The starting design was a 113-residue nanobody modelled against a glyoxalase, which it gripped mainly through CDR1 and CDR2, with help from CDR3 and the framework.

Target sequence: MTDVSLITYTVTDLAAAKRFFGELIGAEPYADMPGYVGYRSGEIEIGLVPNAAKSEPDALPYWTVRDIAASVHALVDAGGTIVQEIRDVGYGLLVASVQDPNGAIVGLRQPPG

Starting nanobody: QVQLQESGGGLVQAGGSLRLSCAASGNPEGLLVMGWYRQAPGKEREFVAAIHWLGRTFYADSVKGRFTISRDNAKNTVYLQMNSLKPEDTAVYYCASGSPTYWGQGTQVTVSS

Here is the predicted structure of the unmutated complex.
């Protein structure tokens, strides 16, 4: 089963974004440091990522997958282009991103174990 | 639940270098952003540097250009490379994650003039 589990928003003003998303979500963040603010909203995490570069997508949904290598392979076979190669971001949490033929980017993440 | 363990502190002459390490264990959600804070005697704990799971780094103005935060995902360890140390950098350095919810025990850095 593959589900969206995280949406990241790149933000220029982290303090303003915290006020806005905090109001929308109605919860305190579970992570709140100068590099990342994270909320849990039901089954989905909402991540705020401060970004000085304006080339990154404003919002990036991450889909949880069981086998990220197989998922990336299947998406490339379906016409996708790898944007971010599979990378361990700590603790065995693997991420990647793939651009569809129309230019939309999706994230993939594989939880450890 | 997250556990953080610092190491690498010590005594160094001004102009010297030290590398601090923070070994982390626990839930990957609690480790999506990690960083360093420091506290000098008689002062409040202050932010030094942070790194989030996408690899973006953030620094206090007082250390920018001299300190580098990095992450070794295979070892679940975050490093703080401290170059061009000044007596003003003397403090207990704490590894932190979350909001920050999780803290290490602290490691002493003393910079002699």
């Amino acid at each position: 089963m593959t589900d969206v589990s995280l949406i990241t928003y790149t933000v220029t003003d982290l303090a303003a974004a915290k006020r806005f998303f905090g109001e929308l979500i109605g919860a305190e963040p579970y992570a709140d440091m100068p590099g990342y603010v994270g909320y849990r909203s039901g089954e989905i995490e909402i991540g705020l990522v401060p970004n000085a570069a304006k080339s990154e997508p404003d919002a990036l949904p991450y889909w949880t997958v069981r086998d990220i290598a197989a998922s990336v392979h299947a998406l490339v076979d379906a016409g996708g282009t790898i944007v971010q190669e599979i990378r361990d971001v700590g603790y065995g949490l693997l991420v990647a991103s793939v651009q569809d033929p129309n230019g939309a980017i999706v994230g993939l993440r594989q939880p450890p174990g | 639940q997250v556990q953080l363990q610092e190491s690498g502190g010590g005594l160094v002459q001004a102009g010297g270098s030290l590398r601090l390490s923070c070994a982390a264990s626990g839930n990957p959600e609690g480790l999506l952003v990690m960083g360093w804070y420091r506290q000098a005697p008689g002062k409040e704990r202050e932010f030094v540097a942070a790194i989030h799971w996408l690899g973006r780094t953030f620094y206090a103005d007082s250390v920018k250009g001299r300190f580098t935060i990095s992450r070794d995902n295979a070892k679940n360890t975050v490093y703080l490379q401290m170059n061009s140390l000044k007596p003003e950098d003397t403090a207990v350095y704490y590894c932190a994650s979350g909001s920050p919810t999780y803290w290490g025990q602290g490691t002493q850095v003393t910079v002699s003039s």

Residues are numbered sequentially along each chain, not by an antibody scheme. All structures and binding effects described here came from computation, and none was measured.

In CDR1, P28 and L31 rested against target Y91, E29 formed a salt bridge with target R40, and L32 and V33 met target Y36. In CDR2, W53 lay among target L6, Y36, Y62, V89 and V95. Framework residues Y37 and F47 covered target M33 and P34, while N73 and N76 hydrogen-bonded to the backbone of target D88 and Y91. CDR3 added a backbone hydrogen bond from G98 to target D32. This design was the first baseline, the best so far, from which each candidate was made and against which it was judged.

The first candidate combined L32R, R56Y and S99M, and predicted binding was about unchanged. In CDR1, R32 kept the leucine's contact with target Y36, reached target Y30 and formed a salt bridge with target E45, though it neared the like-charged target R109. In CDR2, Y56 exchanged hydrogen bonds to target P50 and N51 for one to target E56. In CDR3, M99 extended along target P29 to D32. Gains and losses may have cancelled, and the baseline stayed.

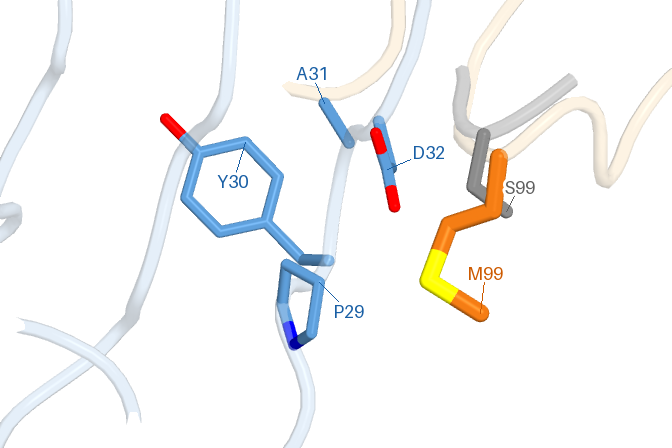
S99M beside target P29, Y30, A31 and D32, with the old side chain gray, the new one orange and target residues blue. In every panel, a dashed line is a polar contact in that particular model; some don't hold up in repeat predictions, and the text doesn't count them.

With L31W, G35Y and W53M, the nanobody was a far poorer predicted binder. No reliable pose emerged, so only the old contacts offer clues. Methionine replaced the broad ring of W53 in its hydrophobic patch, tryptophan added bulk beside target Y91, and tyrosine replaced a CDR1 glycine that only grazed target M33. Any of these could have been responsible.

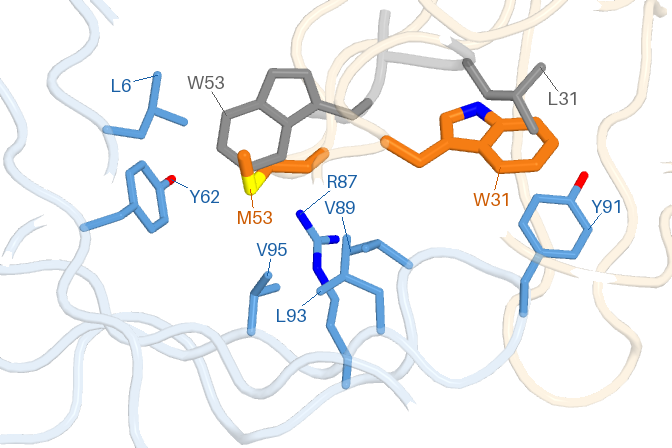
W53M and L31W with target L6, Y62, V89, Y91 and V95.

H52N, in CDR2, gave stronger predicted binding. The histidine had leaned on target G35 and V49, whereas the smaller asparagine hydrogen-bonded to the backbone of target G35. Glycine leaves its backbone accessible, and a short amide probably suited it better than a ring. Although binder R56 lost its hydrogen bond to target P50, this candidate became the baseline.

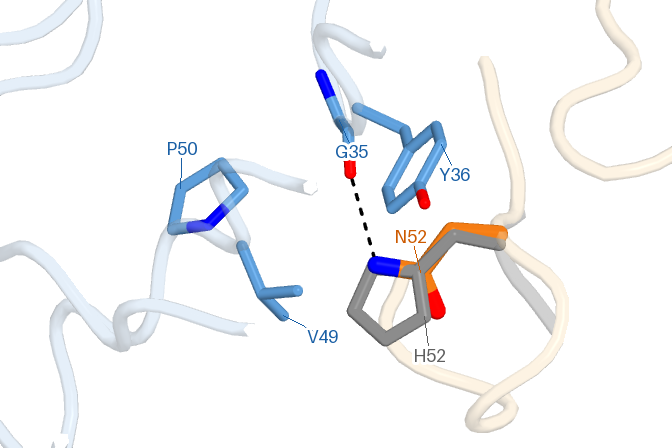
H52N with target G35, Y36, V49 and P50.

Predicted binding held roughly level with L54R, R56G and P100L. R54 stayed against target V49, as the leucine had, and added a salt bridge to target E56. However, G56 gave up the contact with target N51, and L100 in CDR3 only brushed the target M33 that proline had rested on. The new charge pair may have merely offset these losses, and the mutations were dropped.

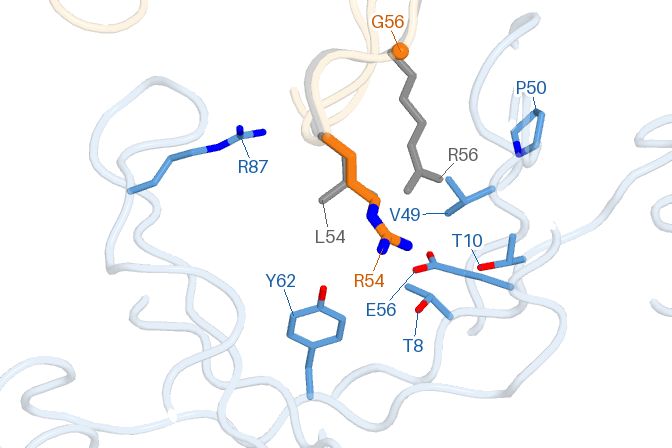
L54R and R56G with target V49, P50 and E56.

Four CDR1 mutations, P28I, E29L, G30Y and M34I, produced a better predicted binder. I28 kept target Y91 and traded target P112 for L93. L29 gave up the salt bridge to target R40 but escaped the like charge of target E45, instead lying against that residue and target Y30. Binder Y30 and I34 made only slight contact. Replacing mixed electrostatics with nonpolar packing may have helped, though no mutation was isolated. All four joined H52N in the baseline.

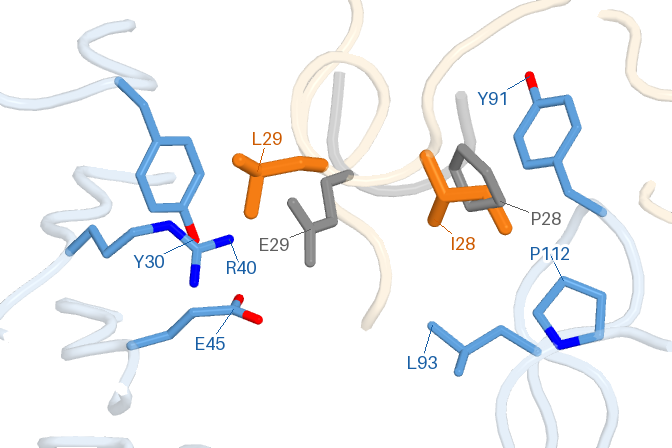
E29L and P28I with target Y30, R40, E45, Y91, L93 and P112.

G35F alone made predicted binding far weaker, leaving no trustworthy pose. The binder's glycine had scarcely reached target M33, but light contact need not mean spare room. A phenyl ring there may have crowded the methionine or disturbed the nanobody's own fold.

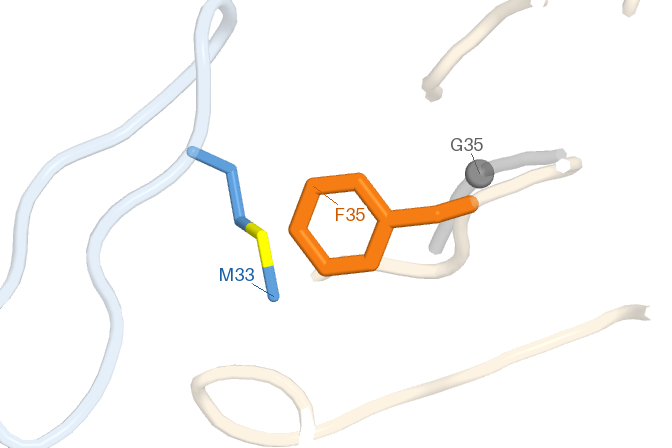
G35F beside target M33.

The I28E candidate was a poorer predicted binder. Isoleucine had touched target Y91 and L93, while glutamate touched Y91 and P112, and binder A24 also came against Y91. Contact thus persisted, but it placed a carboxylate in largely nonpolar surroundings with no salt bridge, which probably cost more than it returned.

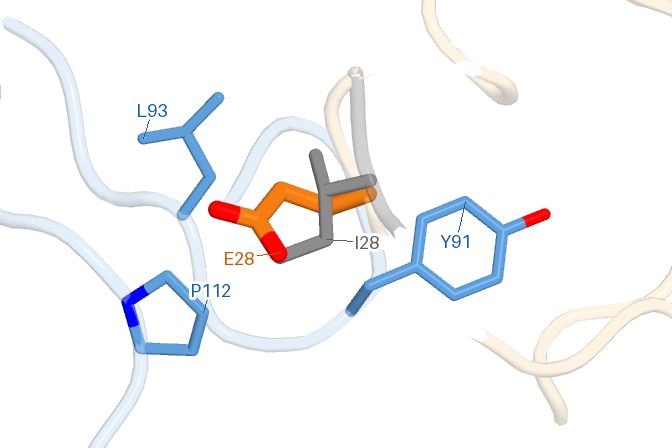
I28E with target Y91, L93 and P112.

Combining L29P, L31I, V33R and G35T in CDR1 weakened predicted binding greatly, and the complex could not be placed with confidence. Proline may have strained the loop where L29 met target Y30 and E45, and isoleucine changed the shape facing target Y91. Arginine put a long, charged chain where V33 had fitted against target M33 and Y36. Binder G35 was also replaced again, so the cause could not be singled out.

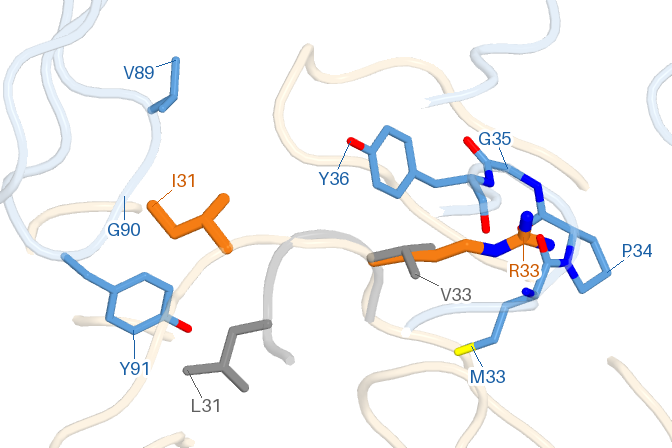
V33R and L31I, laid onto the earlier design's pose, with target M33, Y36 and Y91.

Predicted binding was weaker with S97N in CDR3. Serine had lightly touched target M33, and asparagine did little more, also skimming target A31. Elsewhere, binder A24 and A50 gained contacts, but L32 lost target Y30 and P100 lost target M33. The larger side chain may have nudged its neighbours, although the contacts give no clear explanation.

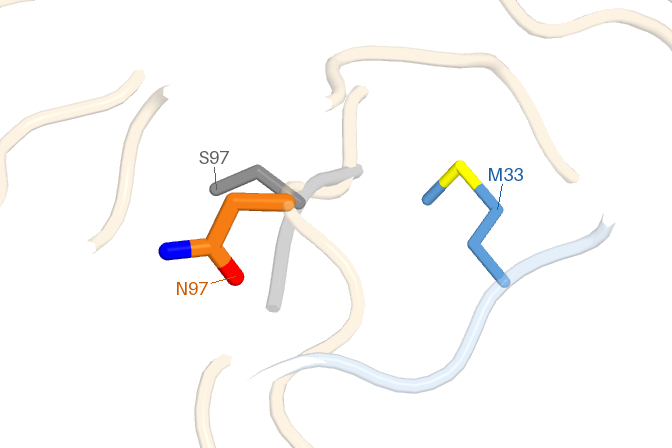
S97N beside target M33.

G35S yielded a far poorer predicted binder. Serine made no lasting contact with the target, binder Y37 parted from target M33, and binder L32 lost target Y30 and Y36. Since both a small polar residue and a large aromatic one did such damage, this position appeared to need glycine itself, either for space or for backbone flexibility.

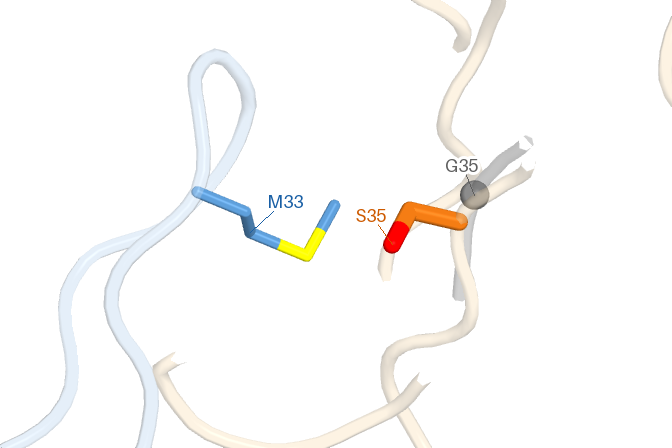
G35S beside target M33.

L54W, in CDR2, also led to weaker predicted binding. Tryptophan kept the leucine's contact with target V49 and reached target T8 and Y62 too. The added contacts do not explain the result. Perhaps the rigid ring fitted awkwardly beside binder W53, where leucine and the flexible arginine had been accommodated.

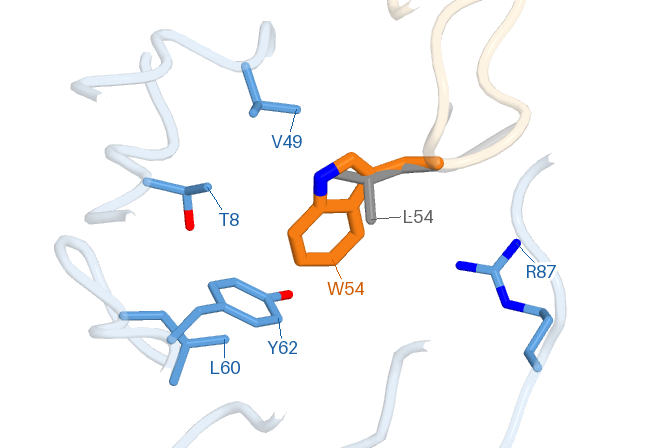
L54W with target T8, V49 and Y62.

The candidate carrying L32R, R56F and P100L was a better predicted binder. R32 retained the leucine's contacts with target Y30 and Y36 and added the salt bridge to target E45, again near target R109. F56 gave up a hydrogen bond to target P50 but spread across target V49, N51 and E56. L100 lay against target M33, as proline had. Binder W53 gained a hydrogen bond to target Y36 while losing target T8. L32R and P100L had each appeared in neutral candidates, so the gain may have depended on F56, the combination or the remodelled CDR1. All three entered the baseline.

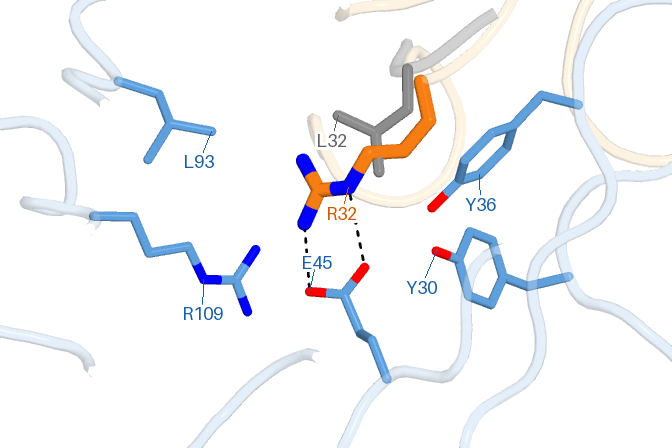
L32R with target Y30, Y36, E45 and R109.

Y30R, F56W and G98Y together made predicted binding much weaker. Binder R30 lost the tyrosine's contact with target Y30, and W56 kept target V49 and N51 but not E56. Y98 touched target A31, but the glycine's backbone hydrogen bond to target D32 disappeared, as did that from binder A24 to target Y91. Losing these anchors plausibly mattered, though their separate costs were unknown.

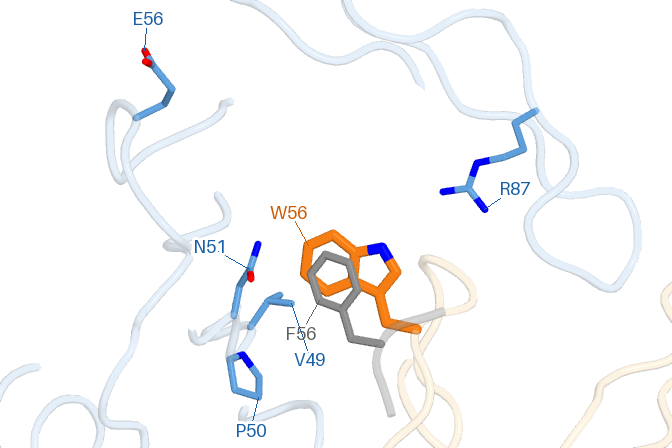
F56W with target V49, N51 and E56.

A far poorer predicted binder resulted from Y30H, G35Y, S99L and L100F, with no dependable pose to inspect. Leucine replaced a serine that had hydrogen-bonded to the backbone of target P29, phenylalanine added bulk beside target M33, and histidine shrank the ring facing target Y30. Given the single mutations at binder G35, G35Y might have been enough by itself, so little could be learned about the others.

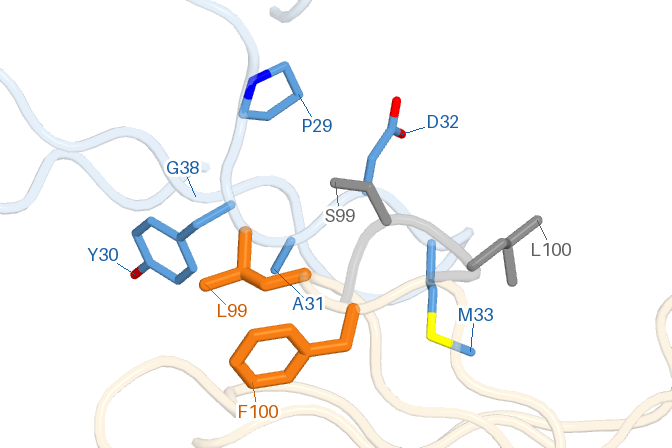
S99L and L100F, laid onto the earlier design's pose, with target P29, D32 and M33.

Reversing a charge with R32E gave weaker predicted binding. Glutamate still lay against target Y30 and Y36 and even hydrogen-bonded to the former, but the salt bridge with target E45 became a like-charge encounter. Binder S99 also lost its bond to target P29. This suggested that pairing with target E45 mattered more than avoiding target R109.

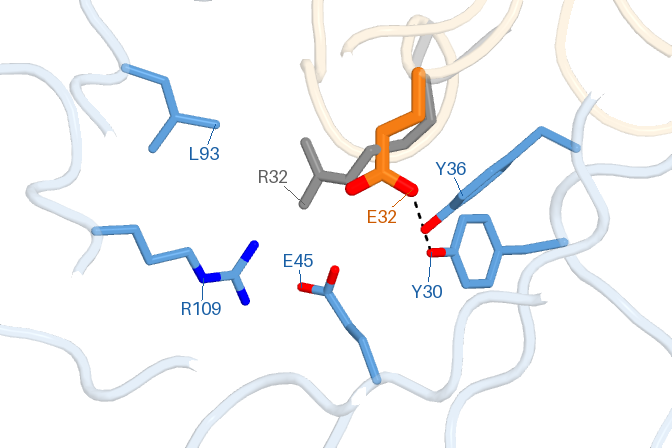
R32E with target Y30, Y36, E45 and R109.

With I28S, W53H and S99D, predicted binding was far weaker and the pose shifted. S28 no longer held target Y91 or P112. H53 hydrogen-bonded to target E45, leaving the patch of target L6, Y36, Y62 and V89 that tryptophan had filled. D99 made a backbone hydrogen bond with target Y30 in place of serine's bond to target P29. The new polar links probably could not replace the lost hydrophobic surface.

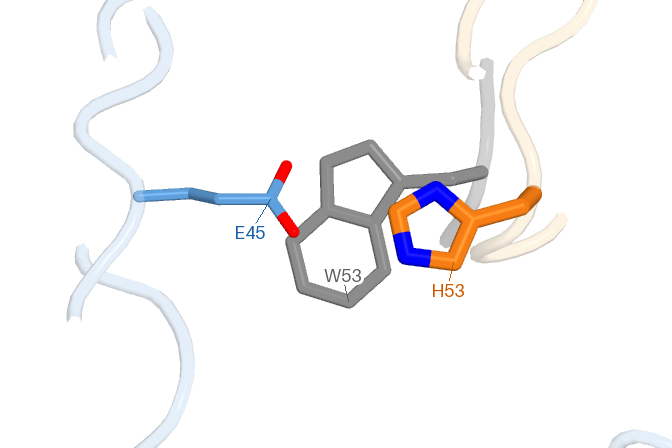
W53H with target E45, the old binder laid onto the new pose.

The best design overall was the baseline carrying P28I, E29L, G30Y, L32R, M34I, H52N, R56F and P100L. It was a far better predicted binder than the start, with a confidently modelled interface.

Final nanobody: QVQLQESGGGLVQAGGSLRLSCAASGNILYLRVIGWYRQAPGKEREFVAAINWLGFTFYADSVKGRFTISRDNAKNTVYLQMNSLKPEDTAVYYCASGSLTYWGQGTQVTVSS

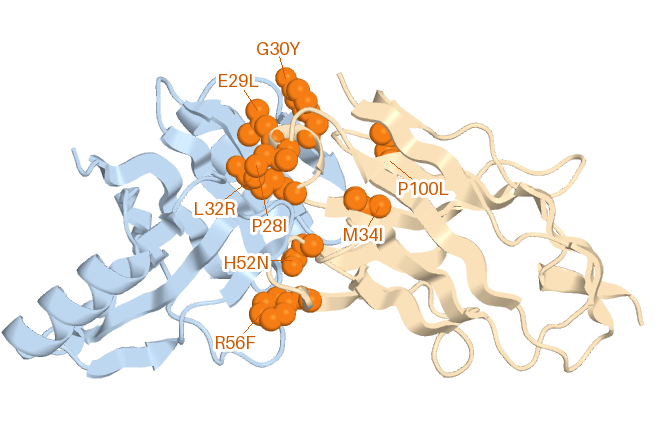
The whole final complex, with the target pale blue, the binder pale orange and the side chains that differ from the start as orange spheres.

Against this target, the predictions favored a hydrophobic interface edged by well-placed polar groups. Binder W53 filled the patch at target L6, Y36, Y62 and V89, while binder I28 and L31 covered target Y91, and V33, Y37 and L100 met target M33. Near target E45, the favored arrangement was a nonpolar residue at binder position 29 and arginine at 32. In CDR2, it was asparagine at 52 for the backbone of target G35, with leucine at 54 and phenylalanine at 56 over target V49, although several of these choices were tested only in groups. Hydrogen bonds from binder A24, N73, N76, G98 and S99 to the target backbone completed the interface.

Above all, the predictions favored keeping glycine at binder position 35. They also argued against glutamate at 28 or 32, tryptophan at 54 and asparagine at 97, and, less directly, against replacing W53 or G98. Additional contacts alone did not ensure stronger predicted binding.